The target was a pyrophosphatase from Gammaproteobacteria.

Target sequence: MNTNEFIEAIKIVVRDAAIEDSISLLESPPGRNPSKTTLDLTTFYNRQANDDKEMINKIIESAVDEAIFGLLCVLDGVRAIENEDDKGTLDLYFTKSKSVHLNKDRNLHDIYN

Starting antibody Fv, numbered sequentially along each chain: VH: EVQLQQSGPELVKPGASVKMSCKASGYTFTRRIMHWVKQKPGQGLEWIGYINPSSGNTKYNEKFKGKATLTSDKSSSTAYMELSSLTSEDSAVYYCARGVYMAYWGQGTLVTVSA VL: DIVMTQSPATLSVTPGDRVSLSCRASQSVGNDLHWYRQKSHESPRLLIKYVNYLQSGIPSRFSGSGSGSDFTLSINSVEPEDVGVYYCQNNVNLLATFGSGTKLEIK

Modelled complex:
Amino acid sequence: MNTNEFIEAIKIVVRDAAIEDSISLLESPPGRNPSKTTLDLTTFYNRQANDDKEMINKIIESAVDEAIFGLLCVLDGVRAIENEDDKGTLDLYFTKSKSVHLNKDRNLHDIYN
Amino acid sequence: EVQLQQSGPELVKPGASVKMSCKASGYTFTRRIMHWVKQKPGQGLEWIGYINPSSGNTKYNEKFKGKATLTSDKSSSTAYMELSSLTSEDSAVYYCARGVYMAYWGQGTLVTVSA
Amino acid sequence: DIVMTQSPATLSVTPGDRVSLSCRASQSVGNDLHWYRQKSHESPRLLIKYVNYLQSGIPSRFSGSGSGSDFTLSINSVEPEDVGVYYCQNNVNLLATFGSGTKLEIK
């Protein structure tokens, strides 16, 4: 798995799945006895007009993108998670019969965008 | 509401090619992968592959490499599948289906290769 | 390659019966397992995603269970409208694989 294939997988398995799951939860919560908070969100969503539901869906898409992009920026070393000048490094490897350094070029966030 | 409208039935000769379409509406076309699925008469479902419309990237079932070609057009929100070198084994209904877990399906396109 | 084996191939039941449909993967798929029903002359319809999450609009008589490589779809009281072919499906390594199918018949 190379870096581009990894980001393609993240977009499908993480980004698009999170968006689809979030909307599905709002449409119909799982389980027999959802929490009050879940029921409140579902009730709110389902009483909206279709145009307003589409706007909510776009907000969900944007929030998911921002979270994933931020994580990739951290892995690339372009967003700090330490306050010190002497910071650690994060290295991401895909290891099978051989090992691929996925963030070697520090461009995961660029490929995602 | 999400809709996937597929092109009409095709009657084609062996050795020819056919290109069918799946027009999407009711969602952001580039934010979901599109799968293609084959079903021969009286038989089960067989996955062909997917396309990611945002990148044009594809993944194929090994069985369909060289047989199927998946493309898409962002401006018309339409996914396409082309089948080449048709044989009687390619006579089937072909579905498009949207998303990681295929929550929305087109109505299917019947392809009949020679009578 | 993952092989999805469904059993039984055909199941004939009386309305009101409790039924269980089996799906076995040749290797672990975790919870990446979804169930579809296809009625005669119709497109498949998603019933359950991620093993046990009902899709919007699916009756509560449907449920799913299992993990890893062994999964079950249950209908706690079969209705005549439940006739059709049931497929399990997974997306391990971004490769979708359908099971062989179980045909549910009434009587």
């Amino acid at each position: 798995m190379n870096t581009n294939e990894f980001i393609e997988a993240i977009k499908i398995v993480v980004r698009d799945a999170a968006i689809e799951d979030s909307i599905s939860l709002l449409e119909s919560p799982p389980g027999r006895n959802p929490s009050k908070t879940t029921l409140d969100l579902t009730t709110f969503y389902n009483r909206q007009a279709n145009d307003d539901k589409e706007m909510i869906n776009k907000i969900i898409e944007s929030a998911v993108d921002e979270a994933i992009f931020g994580l990739l920026c951290v892995l690339d070393g372009v967003r700090a998670i330490e306050n010190e000048d002497d910071k650690g490094t994060l290295d991401l490897y895909f290891t099978k019969s051989k090992s691929v350094h996925l963030n070697k070029d520090r461009n995961l966030h660029d490929i995602y965008n | 509401e999400v809709q996937l409208q597929q092109s009409g039935p095709e009657l084609v000769k062996p050795g020819a090619s056919v290109k069918m379409s799946c027009k999407a509406s009711g969602y952001t076309f580039t934010r979901r992968i599109m799968h293609w699925v084959k079903q021969k008469p009286g038989q089960g479902l067989e996955w062909i592959g997917y396309i990611n419309p945002s990148s044009g990237n594809t993944k194929y079932n090994e069985k369909f490499k060289g047989k199927a070609t998946l493309t898409s057009d962002k401006s018309s929100s339409t996914a396409y599948m082309e089948l080449s070198s048709l044989t009687s084994e390619d006579s089937a209904v072909y579905y498009c289906a949207r998303g990681v877990y295929m929550a929305y399906w087109g109505q299917g396109t019947l392809v009949t290769v020679s009578a | 390659d993952i092989v999805m084996t469904q059993s039984p191939a055909t199941l004939s039941v009386t309305p009101g019966d409790r039924v269980s449909l089996s799906c076995r993967a040749s290797q672990s798929v975790g919870n990446d397992l979804h169930w579809y029903r296809q009625k005669s002359h119709e497109s498949p319809r998603l019933l359950i995603k991620y093993v046990n999450y009902l899709q919007s609009g699916i009756p509560s008589r449907f449920s799913g269970s299992g993990s890893g490589s062994d999964f079950t779809l249950s209908i706690n009281s079969v209705e005549p409208e439940d006739v059709g072919v049931y497929y399990c499906q997974n997306n391990v390594n971004l490769l979708a694989t359908f099971g062989s199918g179980t045909k549910l018949e009434i009587k």

All structures and outcomes here were computed, so the verdicts reflect predicted interfaces rather than measured affinities.

The first design combined heavy p.Tyr101Arg with light p.Tyr50Leu. Heavy Tyr101, in CDR-H3, had packed against target Glu20 and hydrogen-bonded to its backbone, while light Tyr50, in CDR-L2, grazed target Ala17 and Asp21. By the model's reckoning, the variant bound about as well as the starting antibody, which remained the current lead. The arginine formed a salt bridge with target Asp21, perhaps offset by the loss of one between heavy Arg31 and target Asp65.

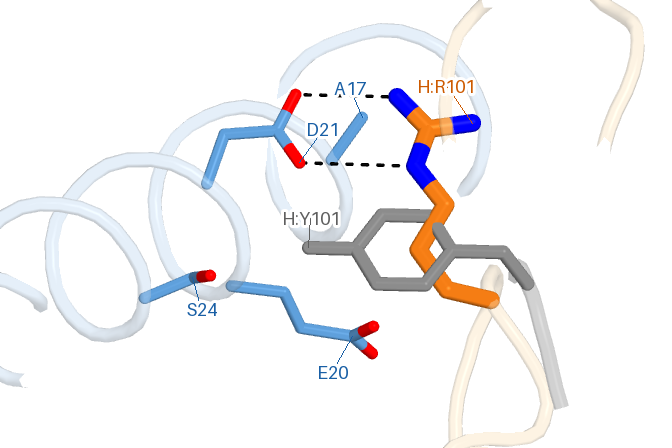
Heavy p.Tyr101Arg near target Ala17, Glu20, Asp21 and Ser24, with the old side chain gray, the new one orange and target residues blue. Only one of the repeated predictions is pictured each time, with dashes for its possible hydrogen bonds; the text counts only contacts that most of the models share.

Heavy p.Ala103Ser and light p.Asn31Ser next replaced CDR-H3 and CDR-L1 residues that had no steady hold on the target. Predicted binding was about equal, and the current lead stayed. Heavy Ser103 gained a hydrogen bond to target Glu20 while heavy Tyr101 lost its own, apparently an even exchange.

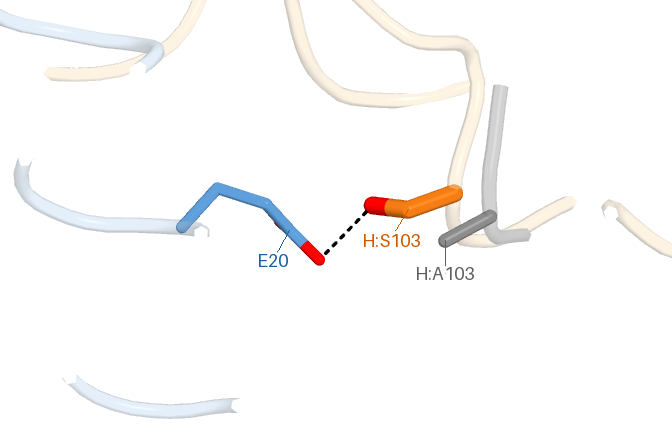
Heavy p.Ala103Ser beside target Glu20.

Heavy p.Thr28Ser, in CDR-H1, was paired with light p.Tyr50Ile. The threonine had only brushed target Glu61, and the tyrosine target Ala17 and Asp21. With these in place, modelled binding was much the same, and neither was kept. The new residues made no steady contact, suggesting that the old ones had contributed little.

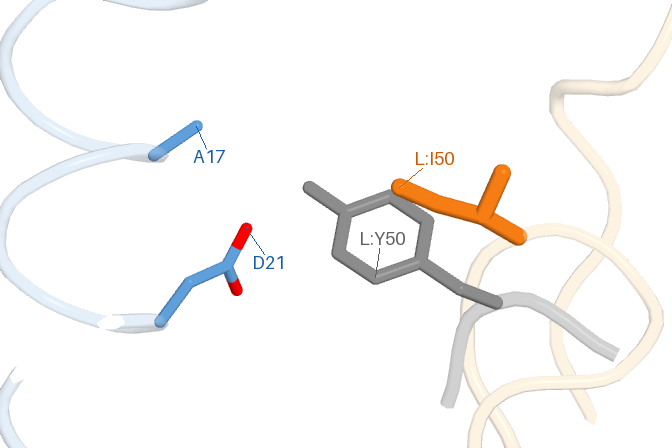
Light p.Tyr50Ile with target Ala17 and Asp21.

Light p.Ser56Thr and p.Leu94Gly followed. Ser56, in CDR-L2, had skimmed target Glu27 and Ser28, and Leu94, in CDR-L3, had rested on target Ala9, Ile12 and Val13. The pair was predicted to be highly detrimental relative to the current lead. No reliable complex emerged. Glycine would leave that hydrophobic helical patch uncovered, although the threonine could have shared the blame.

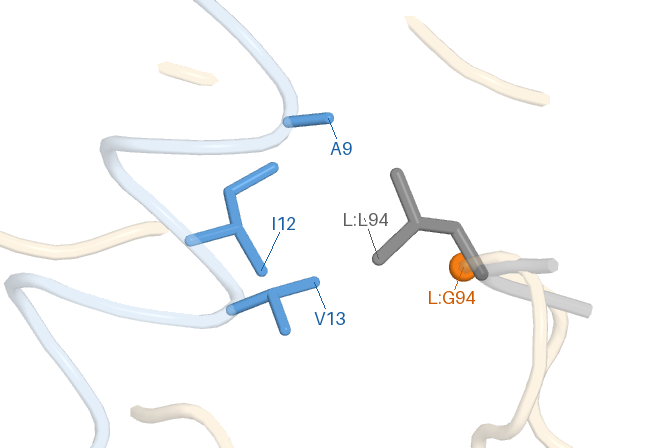
Light p.Leu94Gly with target Ala9, Ile12 and Val13.

Another design carried heavy p.Arg31Ser and p.Asn52Asp. Arg31, in CDR-H1, had formed salt bridges with target Glu61 and Asp65, and Asn52, in CDR-H2, had hydrogen-bonded to target Glu8. The model judged this a far weaker binder and could not place it confidently. Removing a positive charge from one acidic site while bringing a negative charge to another was a plausible cause.

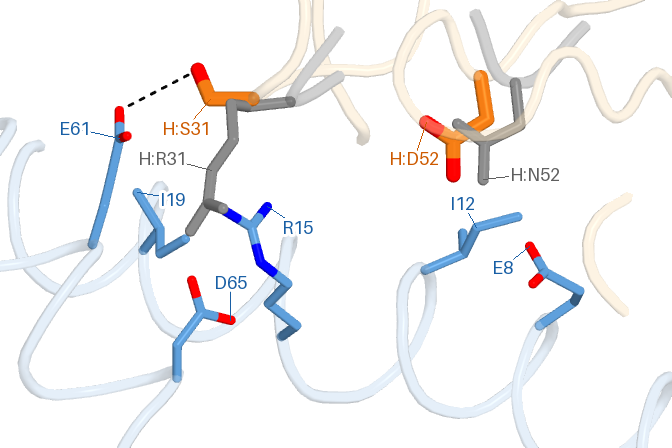
Heavy p.Arg31Ser and p.Asn52Asp among target Glu8, Ile12, Arg15, Ile19, Glu61 and Asp65.

Heavy p.Arg31Lys was then combined with light p.Gln55Leu. Besides its salt bridges, the arginine had lain close to the like-charged target Arg15; the CDR-L2 glutamine had no steady contact. The variant was predicted to bind better and became the current lead. Lys31 kept the bridge to target Asp65, and Leu55 grazed target Ser24. Heavy Thr28 gained a hydrogen bond to target Glu61, and heavy Arg32 a salt bridge to target Asp16. Lysine may have let the loop settle more favorably, but its effect was not isolated.

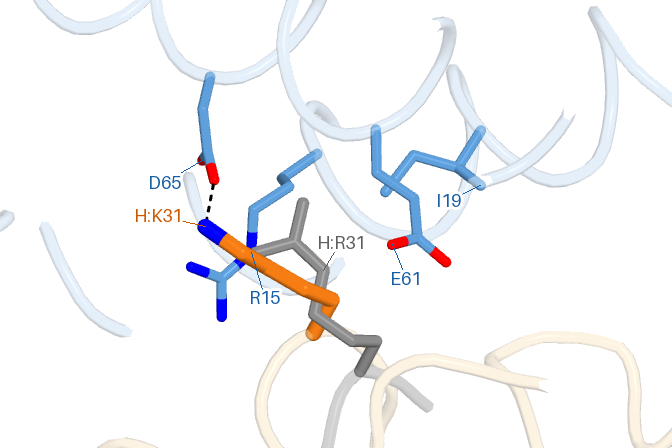
Heavy p.Arg31Lys with target Arg15, Ile19, Glu61 and Asp65.

On this background, heavy p.Tyr101Arg accompanied light p.Tyr50Phe. Heavy Tyr101 had been packing on target Ala17 and Glu20 and hydrogen-bonding to Asp21, which light Tyr50 just reached. Computed binding fell sharply, and the current lead stood. No dependable pose was found. Since the arginine had been tolerated earlier, the phenylalanine or the changed background may have mattered.

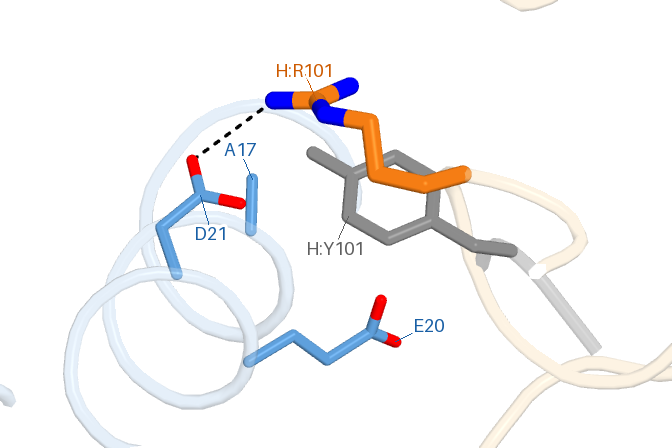
Heavy p.Tyr101Arg with target Ala17, Glu20 and Asp21.

Heavy p.Asn52Ser came with light p.Ser56Thr. The asparagine had packed and hydrogen-bonded against target Glu8, while the serine skimmed target Glu27 and Ser28. These substitutions were expected to be strongly detrimental. The shorter Ser52 scarcely reached Glu8, and heavy Ser54 lost a hydrogen bond to target Arg15, suggesting a loosened CDR-H2. Thr56 kept the same faint contacts, though it had now appeared in both this setback and an earlier one.

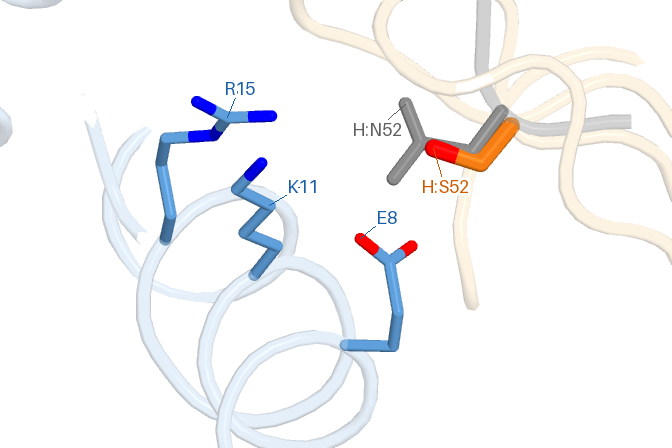
Heavy p.Asn52Ser with target Glu8, Lys11 and Arg15.

Heavy p.Tyr27Phe and p.Lys31Val both altered CDR-H1, where Tyr27 had brushed target Glu54 and Glu61, and Lys31 had bridged to target Asp65. By the model's reckoning, this was a weaker binder than the current lead. Phe27 stayed peripheral, and Val31 packed on target Arg15. The Asp65 bridge vanished, as did that from heavy Arg32 to target Asp16, so hydrophobic contact seemed a poor replacement for charge pairing.

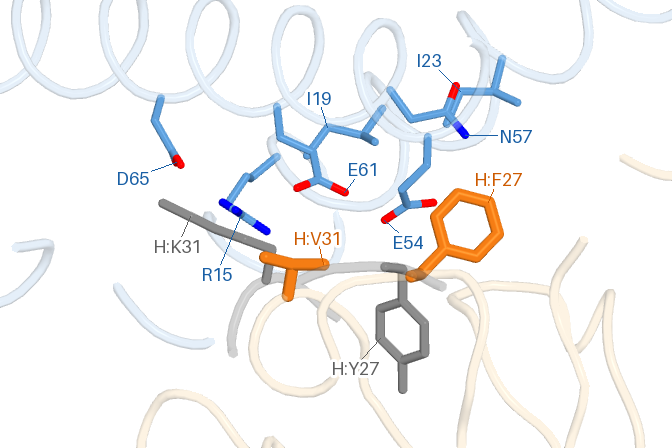
Heavy p.Lys31Val and p.Tyr27Phe with target Arg15, Ile19, Ile23, Glu54, Asn57, Glu61 and Asp65.

Heavy p.Tyr50Pro was tested with light p.Lys49Ile. The CDR-H2 tyrosine had packed on target Ile12, and the framework lysine had made a salt bridge to target Asp21 and a hydrogen bond to Ser24. The variant was predicted to bind far worse and had no convincing pose. Proline could have distorted the strand, and isoleucine could supply neither polar interaction.

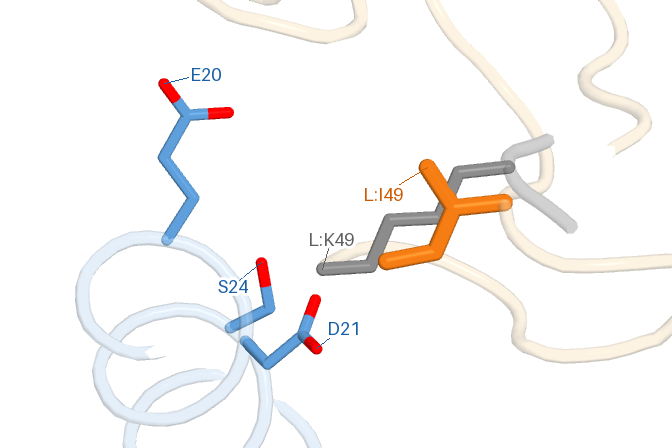
Light p.Lys49Ile with target Glu20, Asp21 and Ser24.

Light p.Leu55Asn and p.Leu94Ile replaced leucines that had, respectively, grazed target Ser24 and packed on target Ala9 and Ile12. With both in place, modelled binding was much poorer, and the complex was unresolved. Isoleucine's branching near the backbone may have fitted badly, or the polar asparagine may have unsettled its surroundings.

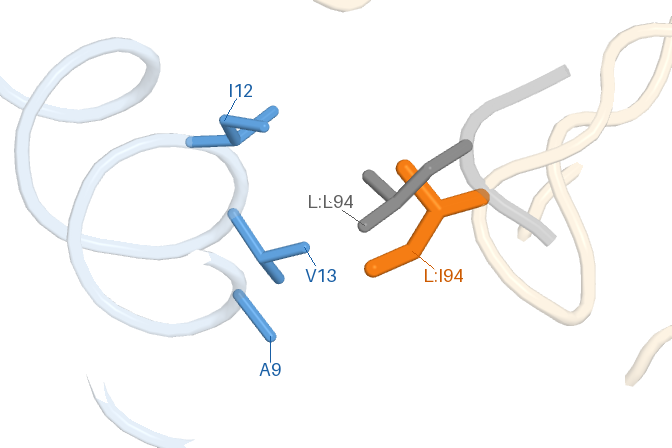
Light p.Leu94Ile with target Ala9, Ile12 and Val13.

Heavy p.Thr30Asn, in CDR-H1, and p.Tyr104Arg, in CDR-H3, changed residues that had only just reached target Arg15 and Glu27, respectively. The pair was predicted to be beneficial and was carried forward as the current lead. The contacts were essentially unchanged and did not explain the gain, although arginine might have offered longer-range attraction to the acidic surface.

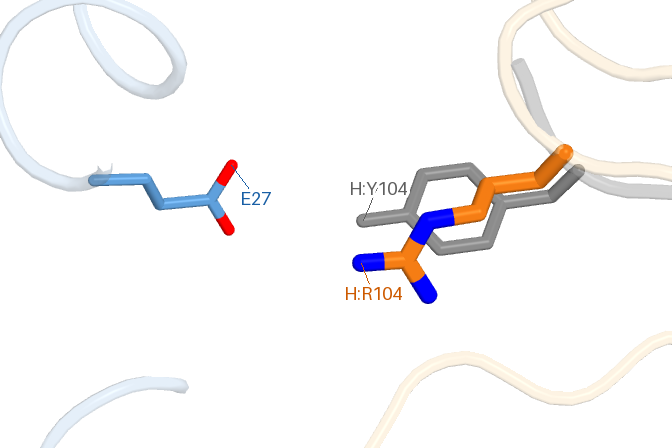
Heavy p.Tyr104Arg near target Glu27.

Heavy p.Asn52Tyr was next joined by light p.Leu55Tyr. Asn52 had hydrogen-bonded to target Glu8, and Leu55 had grazed target Ser24. The model rated the variant level with the current lead, which was retained. Tyr52 packed across target Glu8, Lys11 and Ile12 and hydrogen-bonded to Arg15, while Tyr55 bonded to target Glu20. Lost hydrogen bonds, from heavy Ser54 to target Arg15 and from light Lys49 and Tyr53 to target Ser24, may have cancelled these gains.

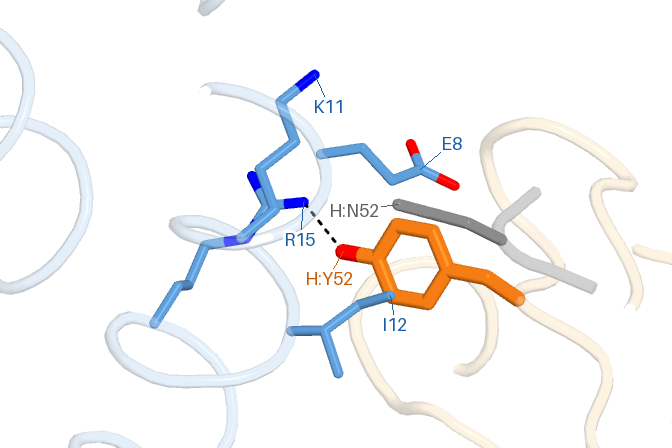
Heavy p.Asn52Tyr with target Glu8, Lys11, Ile12 and Arg15.

A broader design combined heavy p.Thr28Ala and p.Tyr101Ile with light p.Lys49Asn and p.Tyr50Phe. In that order, the old residues had hydrogen-bonded to target Glu61, packed on Glu20, engaged Asp21 and Ser24, and brushed Ala17 and Asp21. Predicted binding was far worse, with no trustworthy pose. Removing several polar partners of the acidic surface probably hurt, but no single substitution could be blamed.

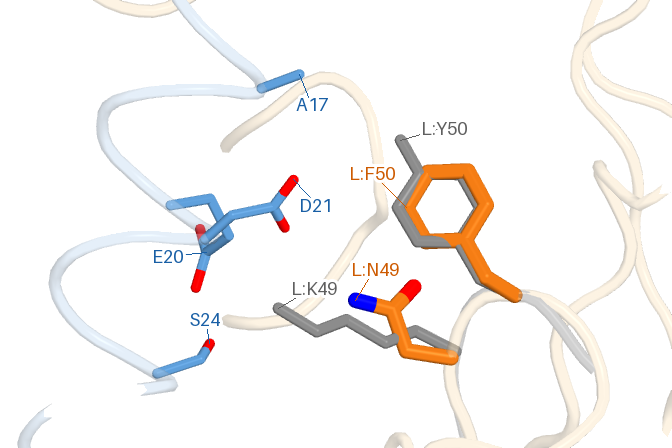
Light p.Lys49Asn and p.Tyr50Phe, laid onto the earlier design's pose, with target Ala17, Glu20, Asp21 and Ser24.

Heavy p.Asn52Tyr returned with the reversion heavy p.Arg104Tyr, replacing the asparagine on target Glu8 and the arginine near target Glu27. The resulting antibody was expected to bind less well than the current lead. Tyr52 made the same broad contacts as before, again at the cost of heavy Ser54's bond to target Arg15, and Tyr104 remained marginal. Comparison with the earlier Tyr52 design suggested, without proving, that Arg104 was useful.

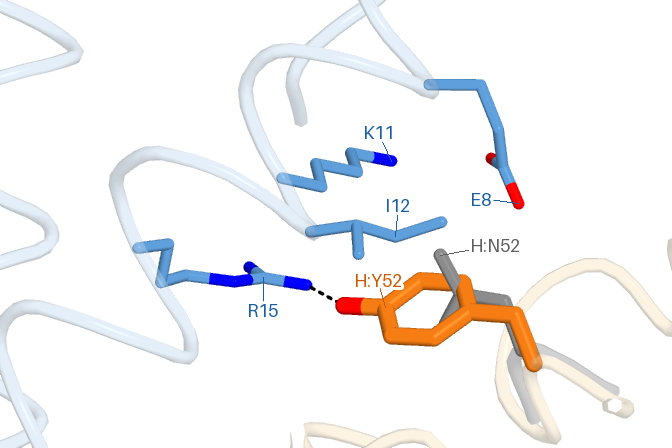
Heavy p.Asn52Tyr against target Glu8, Lys11, Ile12 and Arg15.

Heavy p.Ile33Met and p.Ser55Glu were combined with light p.Tyr50Asp and p.Leu94Phe. Ile33 had contacted target Ile12 and Asp16, Ser55 had hydrogen-bonded to target Glu8, Tyr50 had brushed target Ala17 and Asp21, and Leu94 had covered target Ala9 and Ile12. The set was computed to be detrimental. Met33 and Phe94 extended their packing, and Glu55 bridged to target Lys11. However, Glu55 also sat near target Glu8, and Asp50 near target Asp21, so repulsion may have outweighed the additions.

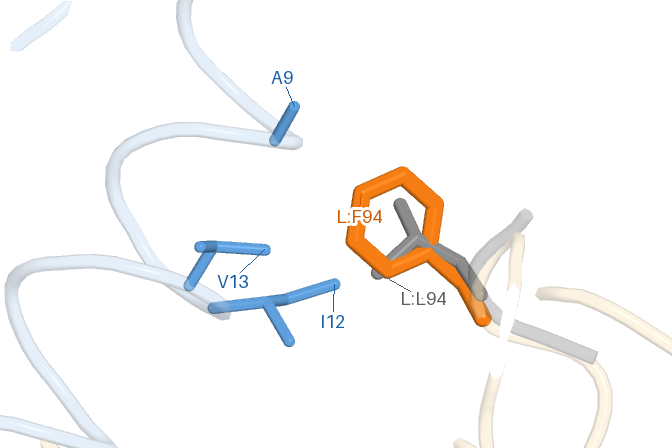
Light p.Leu94Phe with target Ala9, Ile12 and Val13.

Heavy p.Lys31Gly, p.Arg98Asp and p.Tyr101Arg were introduced with light p.Ser56Asn. Lys31 and the CDR-H3 residue Arg98 had bridged to target Asp65 and Glu20, respectively, while Tyr101 packed on target Glu20 and Ser56 on target Glu27. By the model's reckoning, this binder was far weaker than the current lead. The pose shifted and both bridges disappeared. New bonds from Arg101 to target Asp21 and from Asn56 to target Ser28 apparently could not compensate.

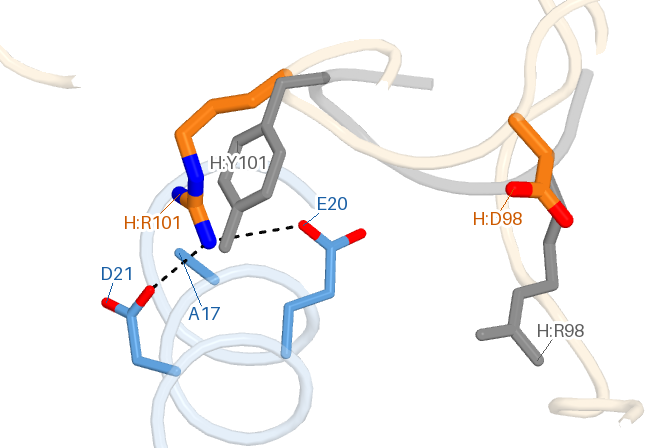
Heavy p.Tyr101Arg and p.Arg98Asp with target Ala17, Glu20 and Asp21.

Heavy p.Asn30Thr, p.Asn52Tyr and p.Ser54Glu were combined with light p.Tyr50His. Asn30 had grazed target Arg15, Asn52 and Ser54 had hydrogen-bonded to target Glu8 and Arg15, respectively, and Tyr50 had brushed target Ala17 and Asp21. The variant was predicted to bind better and became the current lead. Tyr52 again spread across the helix, while heavy Glu54 formed salt bridges with target Lys11 and Arg15; Thr30 and His50 made little or no contact. The glutamate may have complemented Tyr52 by replacing the serine bond lost in the earlier Tyr52 designs, although neither substitution was tested alone.

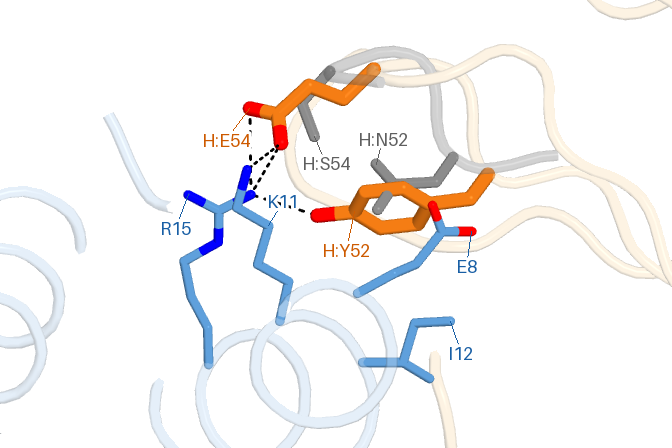
Heavy p.Asn52Tyr and p.Ser54Glu with target Glu8, Lys11, Ile12 and Arg15.

This last design was the best overall, with a confidently modelled interface and far better predicted binding than the start. It retained heavy p.Arg31Lys, p.Asn52Tyr, p.Ser54Glu and p.Tyr104Arg, and light p.Tyr50His and p.Gln55Leu.

Final sequences: VH: EVQLQQSGPELVKPGASVKMSCKASGYTFTKRIMHWVKQKPGQGLEWIGYIYPESGNTKYNEKFKGKATLTSDKSSSTAYMELSSLTSEDSAVYYCARGVYMARWGQGTLVTVSA VL: DIVMTQSPATLSVTPGDRVSLSCRASQSVGNDLHWYRQKSHESPRLLIKHVNYLLSGIPSRFSGSGSGSDFTLSINSVEPEDVGVYYCQNNVNLLATFGSGTKLEIK

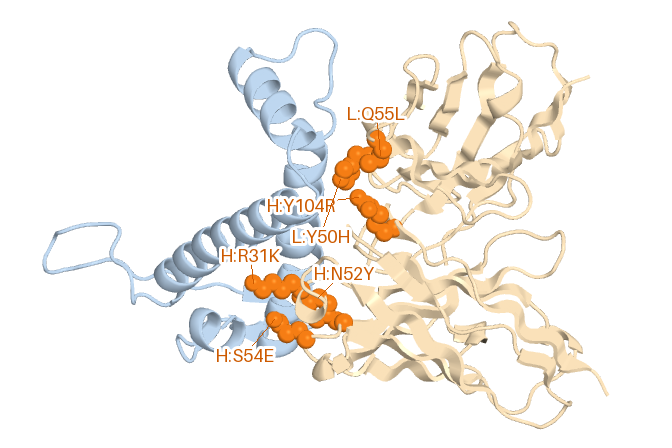
The final complex, with the target pale blue, the binder pale orange and side chains differing from the start shown as orange spheres.

Overall, the predictions favored a binder that matched the target's charges site by site. Heavy Lys31, Arg32 and Arg98 and light Lys49 supplied positive partners for target Asp65, Asp16, Glu20 and Asp21, while heavy Glu54 suited the basic Lys11 and Arg15. The hydrophobic patch around target Ile12 and Val13 was served by heavy Ile33 and Tyr50 and light Leu94, with heavy Tyr52 fitting best in the design that also carried heavy Glu54. Tyrosines at heavy 101 and light 53 added packing and hydrogen bonds from target Glu20 to Pro30. With the caution that substitutions always came in groups, the predictions disfavored removing the positive partners, replacing light Leu94, putting serine or aspartate at heavy 52, and placing acidic side chains beside target Glu8, Glu20 or Asp21.